# Fitting a minibinder to a DUF2849 domain

Greasy side chains, charged groups and exposed backbone lie close together on the surface of this target, a DUF2849 domain-containing protein from Alphaproteobacteria. A binder has to cover the nonpolar parts without stranding the polar ones, since a polar group stripped of water needs a new partner. All the structures and binding effects described here come from computation, and none has been measured in a laboratory.

Target sequence: MVVKVLTANRLIDGQAVWLGADGSWQETINGALVARHAEAVSALEDAGKVAAKANLVVDVNLIDVEERDEGLYPIRLRERIRLSGPTIITLGQSFLKQAS

Starting binder, a helical miniprotein of 93 residues: GIEVEDLEIFIKYIFDEDFEDPREIYFLTKAFINEVKKLINKDLSKEEKKKLKVYIIIMIRDLKTYIKFEPEFKDEVKENIEELEKLLKENKF

Structure prediction before any mutation:
Amino acid sequence: MVVKVLTANRLIDGQAVWLGADGSWQETINGALVARHAEAVSALEDAGKVAAKANLVVDVNLIDVEERDEGLYPIRLRERIRLSGPTIITLGQSFLKQAS
Amino acid sequence: GIEVEDLEIFIKYIFDEDFEDPREIYFLTKAFINEVKKLINKDLSKEEKKKLKVYIIIMIRDLKTYIKFEPEFKDEVKENIEELEKLLKENKF
């Protein structure tokens, strides 16, 4: 079954995030609020617009995911890339190794 | 030229699954880099500088992740990653 979640990148550091049920941005898709119905989808859209206008996040996207046994699987390649990318901590460690 | 916010279009669509030739990712990344270079030379607000910086960071992050999926294009993509990293180092945002 295909459902929707809201994703973005945090403006302050570029970290990939997913909007959780408590209204906070989670650094894993596992904490994402899953919208299964039109009213929940509309609520995610509105939350994304508000967060983008407040300059909390950029690249806000309401995305299609499949519910699988191993977790949420984004349908579009770009969103699998966003999901699978290094954390900001991991990216910083790689940069330090290159600076030697 | 484009506005800083328009760089998001590259970020959203650079990994279009409908591309038959993966060299499209290379050329779109080059176009992104060229637009970043033009924007760096503009008189940007503090907010625009923050967005420009984070769009560069996101592109680097996404390209590094992409080459884990598609290692055969590693050399071409690494050139673009290195250029983006250089832009971050050489400019104050």

The binder's first helix meets target Asp59, and the following loop lies against the target's Arg76 to Ile81. Its third helix runs from target Asn55, past Leu11 and Val58, to Ile81 and Ser84. Each design alters the best binder so far, the incumbent, and is compared with it.

## The charged side chains

In simulations of the complex, the design with E17D and K64E binds far less favorably than the incumbent, here the starting binder. Binder Glu17, in the loop, forms a salt bridge with target Arg80. Aspartate, one carbon shorter, keeps the packing on target Arg76 and Leu77 and the hydrogen bond to Leu77's backbone, but loses that bridge. Binder Lys12 also loses its bond to target Val60, while the backbone of binder Ile11 gains one to target Arg78. Shorter reach is a plausible cause, though the charge reversal at binder position 64 may matter even without a steady target contact.

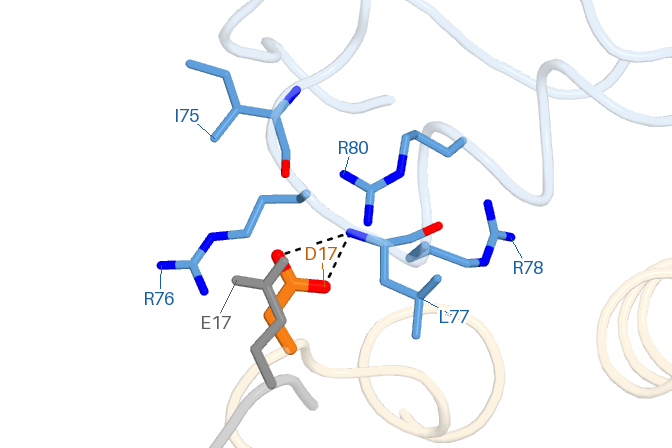
E17D beside target Arg76, Leu77 and Arg80, with the old side chain gray, the new one orange and target residues blue. In every panel, a dashed line is a polar contact in that particular model; the text goes by what most predictions agree on, which may be fewer bonds.

Carrying R61L and K64H, the binder is predicted to bind much worse than the incumbent. Binder Arg61, on helix 3, donates a hydrogen bond to the backbone of target Arg82, which a leucine side chain cannot do. The variant has no reliable modelled placement, however, so there are no new contacts to inspect and neither substitution can be singled out.

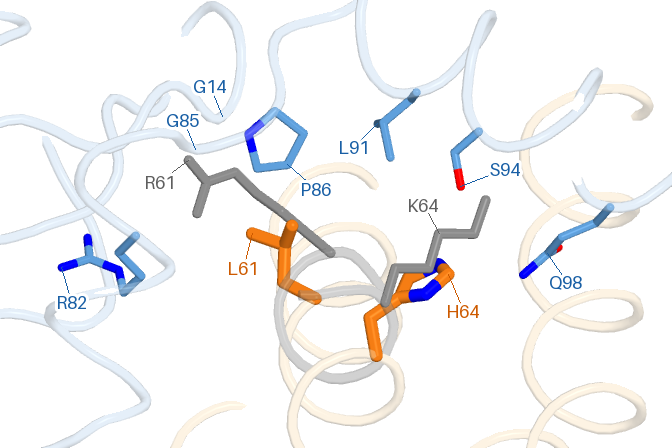
R61L and K64H, with target Arg82, Gly85 and Pro86.

Together, K12E and K50S hurt predicted binding. Binder Lys12 makes a salt bridge with target Asp59 and a hydrogen bond to the backbone of Val60. Glutamate loses both and brings negative charge toward an acidic patch. Binder position 50 only grazes target Leu11 as either lysine or serine, making the charge reversal the likelier culprit.

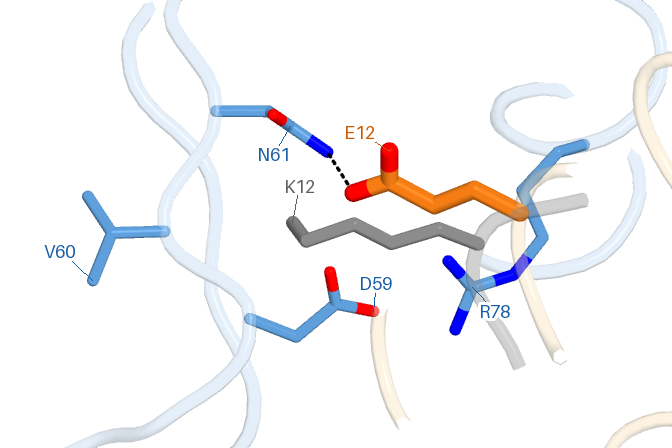
K12E near target Asp59, Val60 and Asn61.

## Helix 2 and the loop before it

Swapped into the incumbent, V36A boosts computed binding. Neither valine nor alanine at this helix 2 position is in sustained contact with the target, so the interface offers no explanation. Alanine favors helices more than valine does and might help the binder's own fold. The design becomes the incumbent.

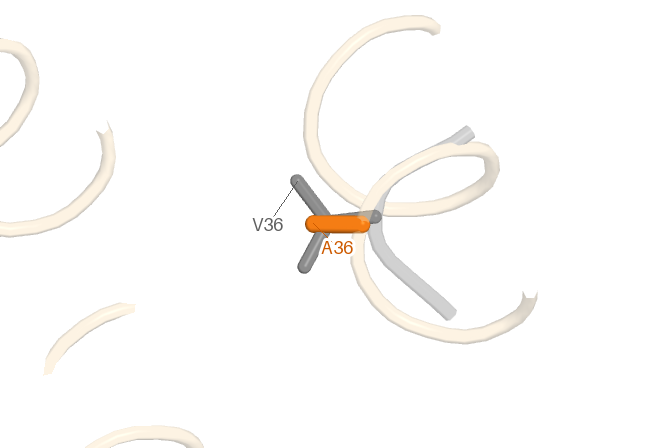
V36A, with no target residue close enough to draw.

When modelled with the target, the F15Y variant binds far less favorably than the incumbent. Binder Phe15, in the loop, rests against target Arg78 and Ile81. Tyrosine adds only a hydroxyl, yet the complex no longer settles into a trustworthy arrangement. One inference is that this spot lacks either room or a partner for a polar tip on the ring.

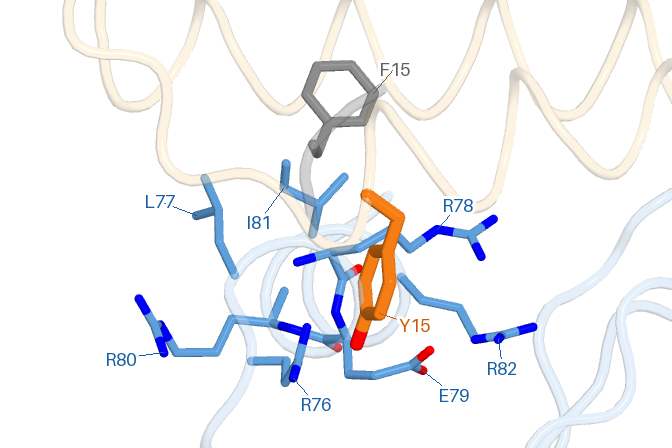
F15Y laid onto the earlier design's pose, among target Leu77, Arg78 and Ile81.

## Along helix 3 and its neighbors

With K50Q and F69M, the binder is expected to bind better than the incumbent. Where binder Lys50 merely brushes target Leu11, glutamine packs against it and hydrogen bonds to the backbone of Leu11 and Ile12. An amide can both donate and accept, which suits an exposed loop backbone. At the helix's other end, binder Phe69 covers target Leu77, Arg80, Ile81 and Ser84, whereas methionine keeps only Ile81. The glutamine is the more visible gain, but its effect is not isolated. Both substitutions carry forward.

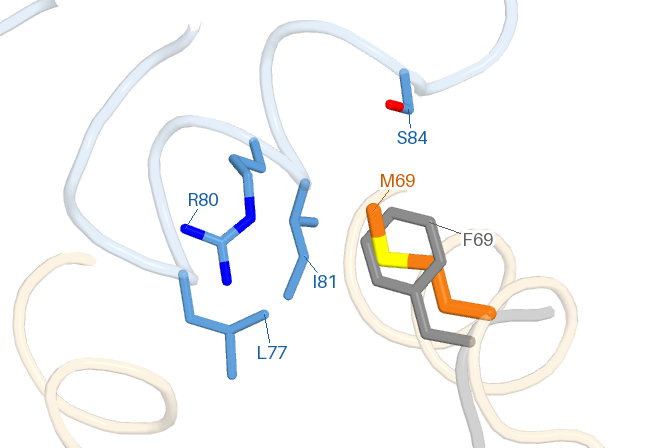
F69M facing target Leu77, Arg80, Ile81 and Ser84.

The Y55M change weakens predicted binding. Tyrosine and methionine at this binder position both pack on target Val58, so the contacts alone do not account for the loss. A broad, rigid ring may cover the valine better than a flexible chain.

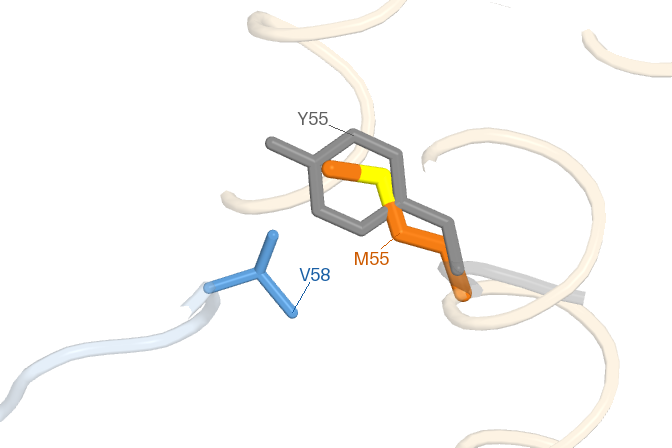
Y55M next to target Val58.

Introduced into the incumbent, E8N and T65I impair modelled binding. On helix 1, Asn8 removes a negative charge close to target Asp59 and still hydrogen bonds to that residue, which looks harmless. Binder Thr65 fits against target Ile81, Ser84 and Gly85, but the bulkier isoleucine loses Gly85. One turn away, binder Arg61 loses its hydrogen bonds to the backbone of target Arg82, Gly85 and Pro86. Isoleucine may disturb this corner, though Asn8 cannot be cleared.

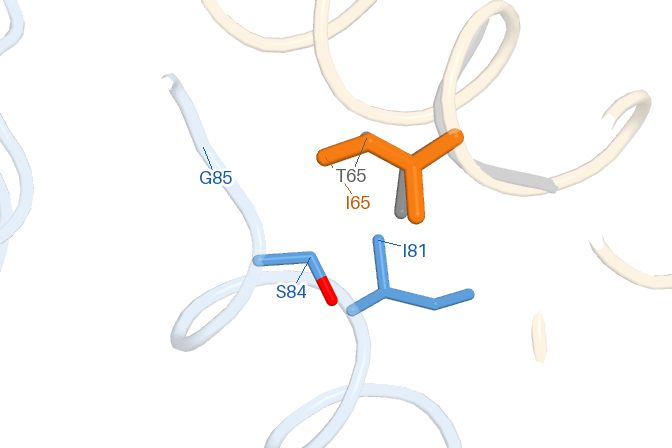
T65I with target Ile81, Ser84 and Gly85, the old binder laid onto the new pose.

In simulation, the design with F15G and T65S binds much less favorably than the incumbent. Glycine gives up the binder ring's packing on target Leu77, Arg78 and Ile81, offering only a backbone hydrogen bond to Arg76. Ser65, lacking threonine's methyl group, hardly reaches target Ile81. Binder Lys12 gains a bond to target Asn61, but binder Asp16 loses its salt bridge with target Arg76. Binder Arg61 loses its bonds to target Arg82 and Gly85 and sits near Arg82's like charge. Both substitutions uncover Ile81, and both may contribute.

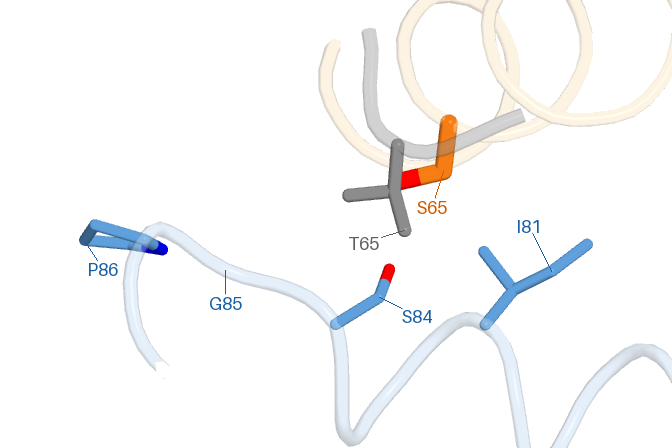
T65S beside target Ile81, Ser84 and Gly85.

## The Leu11 loop and the target's tail

Carrying I11L and V54A, the binder is predicted to bind about as well as the incumbent. Binder Leu11 packs on target Asp59 and bonds through its backbone to Arg78, both of which isoleucine only skims. Binder Ala54 keeps valine's contact with the target's Leu11 but loses Gly14. Binder Gln50 also loses its bonds to that loop, and binder Arg61 its bond to target Gly85. Gains and losses may cancel, and the incumbent stays.

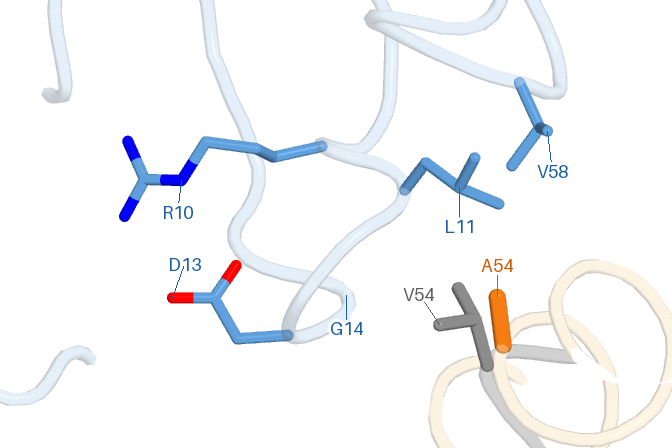
V54A opposite target Leu11 and Gly14.

The I60M and E85M pair is roughly neutral for computed binding. Neither original binder residue touches the target consistently. Met60 now reaches Leu91 and Phe95 in the target's C-terminal tail, while Met85, on helix 4, reaches Phe95 and Gln98. Such peripheral packing may repay little more than the cost of holding flexible groups still. Neither substitution is kept.

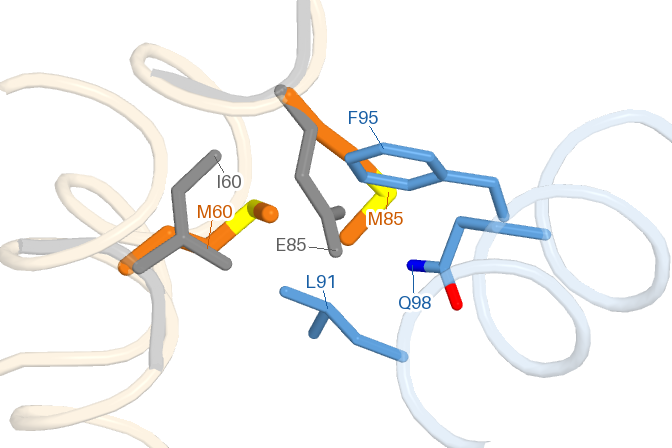
I60M and E85M with target Leu91, Phe95 and Gln98.

Placed in the incumbent, E47Q leaves predicted binding essentially unaltered. At the start of binder helix 3, glutamine packs on and hydrogen bonds to target Asn55 just as glutamate does. This neutral partner apparently has no need of a charge, and Glu47 remains for the next design.

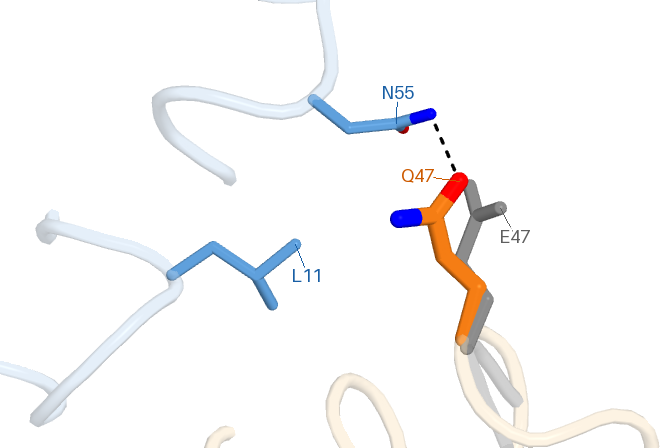
E47Q near target Asn55 and Leu11.

In the modelled complex, the variant with V54L and E85Q binds far less favorably than the incumbent. Binder Leu54 keeps target Leu11 and Gly14 and adds Val58. Binder Lys51 and Asp62 gain packing too, on target Val58 and Arg78 respectively, but binder Gln50 loses its bond to target Ile12. That loss seems insufficient as an explanation, since the Ala54 design tolerates it. Leucine's shape may fit poorly, or Gln85, which has no steady target contact, may act indirectly.

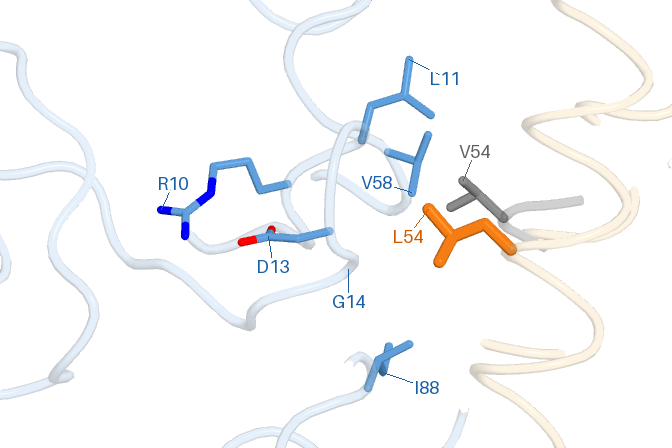
V54L among target Leu11, Gly14 and Val58.

With E47I and V54I, the binder is expected to bind better than the incumbent. Binder Ile47 gives up the hydrogen bond to target Asn55 and scarcely touches it. Binder Ile54 adds target Asp13 to its contacts with Leu11 and Gly14. Binder Lys51 gains packing on target Val58, while binder Arg61 loses its bond to target Gly85. Isoleucine keeps valine's branch near the backbone and extends it by one carbon, which may fill this spot in a way leucine cannot. The two substitutions are not separated, and both enter the incumbent.

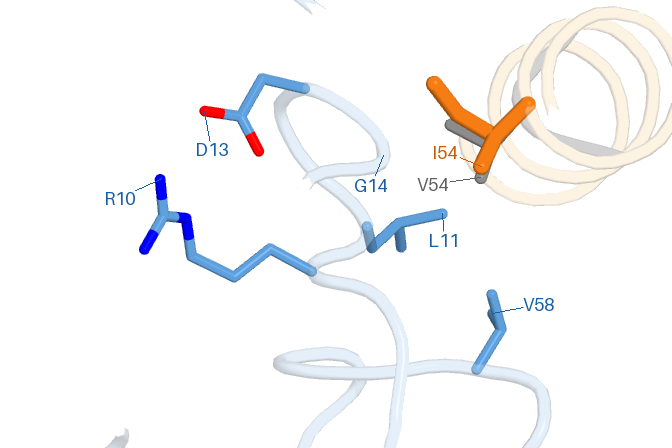
V54I against target Leu11, Asp13 and Gly14.

## The middle and start of helix 3

The R61L and K64I combination greatly hurts predicted binding. In this incumbent, binder Arg61 makes only glancing contact with target Pro86. Leucine packs on target Ile88 and Leu91 instead, and the binder shifts on the target, while its position 64 still has no lasting contact. Both Leu61 designs fare badly, but each also removes Lys64, so either lost residue could be responsible.

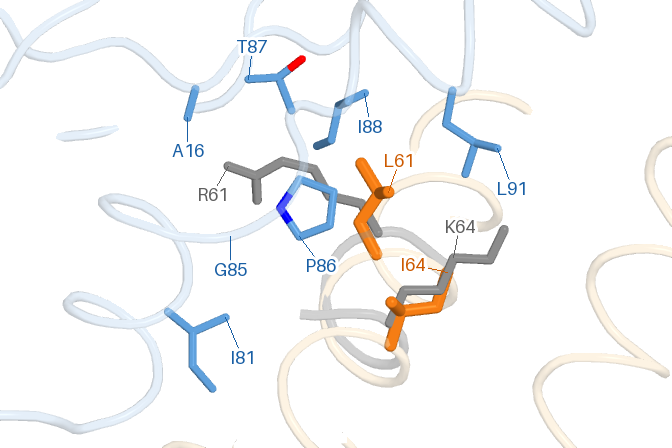
R61L and K64I with target Pro86, Ile88 and Leu91.

Swapped into the incumbent, I57M makes little difference to computed binding. Methionine at this binder position reaches target Ile88, where isoleucine has no steady contact. Extra packing toward the target's tail again seems to add little, and Ile57 stays.

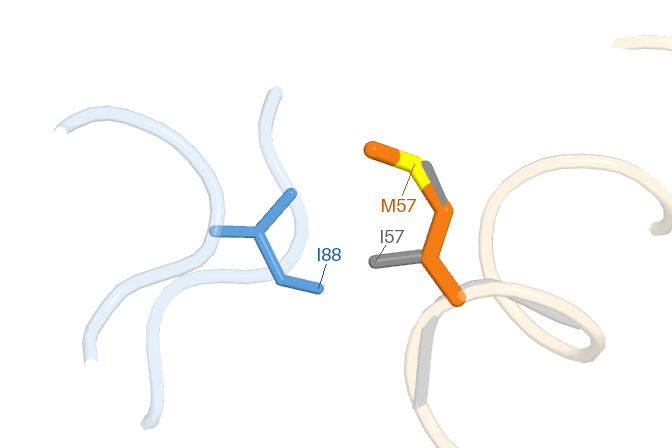
I57M beside target Ile88.

In simulations, the I47T variant binds about as favorably as the incumbent. Both side chains only brush target Asn55, so this binder position appears fairly indifferent to polarity. The incumbent keeps Ile47.

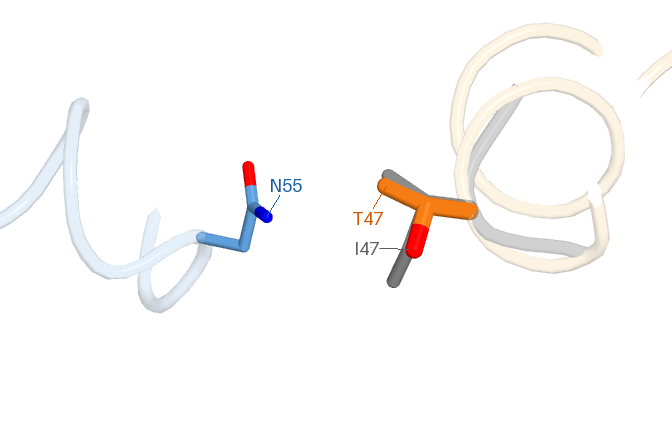
I47T near target Asn55.

## What this target wants

The best design overall carries V36A, E47I, K50Q, V54I and F69M. It is predicted to bind far better than the starting binder, with a confidently modelled interface.

Final sequence: GIEVEDLEIFIKYIFDEDFEDPREIYFLTKAFINEAKKLINKDLSKIEKQKLKIYIIIMIRDLKTYIKMEPEFKDEVKENIEELEKLLKENKF

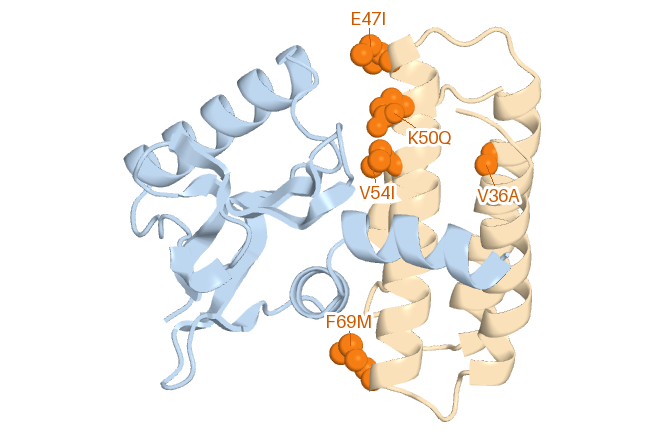
The final complex, with the target pale blue, the binder pale orange and side chains that differ from the start as orange spheres.

The predictions favor closely fitted cover for two nonpolar patches. Around target Ile81, that means phenylalanine at binder position 15 and a compact threonine at 65. Around target Leu11 and Val58, it means isoleucine at 54 and tyrosine at 55, with Ile58 resting on nearby target Asn9.

The favored polar residues match their partners in charge and reach. Binder Lys12 pairs with target Asp59, while binder Asp16, Glu17 and Asp62 meet target Arg76, Arg80 and Arg78. Binder Gln50 bonds to the backbone of the target's Leu11 loop. Of these, positions 16 and 62 are never varied, and the others change only alongside a second substitution.

The models argue most directly against tyrosine at binder position 15 and methionine at 55. Paired substitutions also warn against glutamate at 12, glycine at 15, aspartate at 17, leucine at 54, resizing Thr65, and replacing Arg61 and Lys64 together. Position 47 looks permissive, and reaching for the target's tail brings no clear predicted gain. Alanine at 36 is favored without touching the target, so the binder's own fold probably deserves attention too.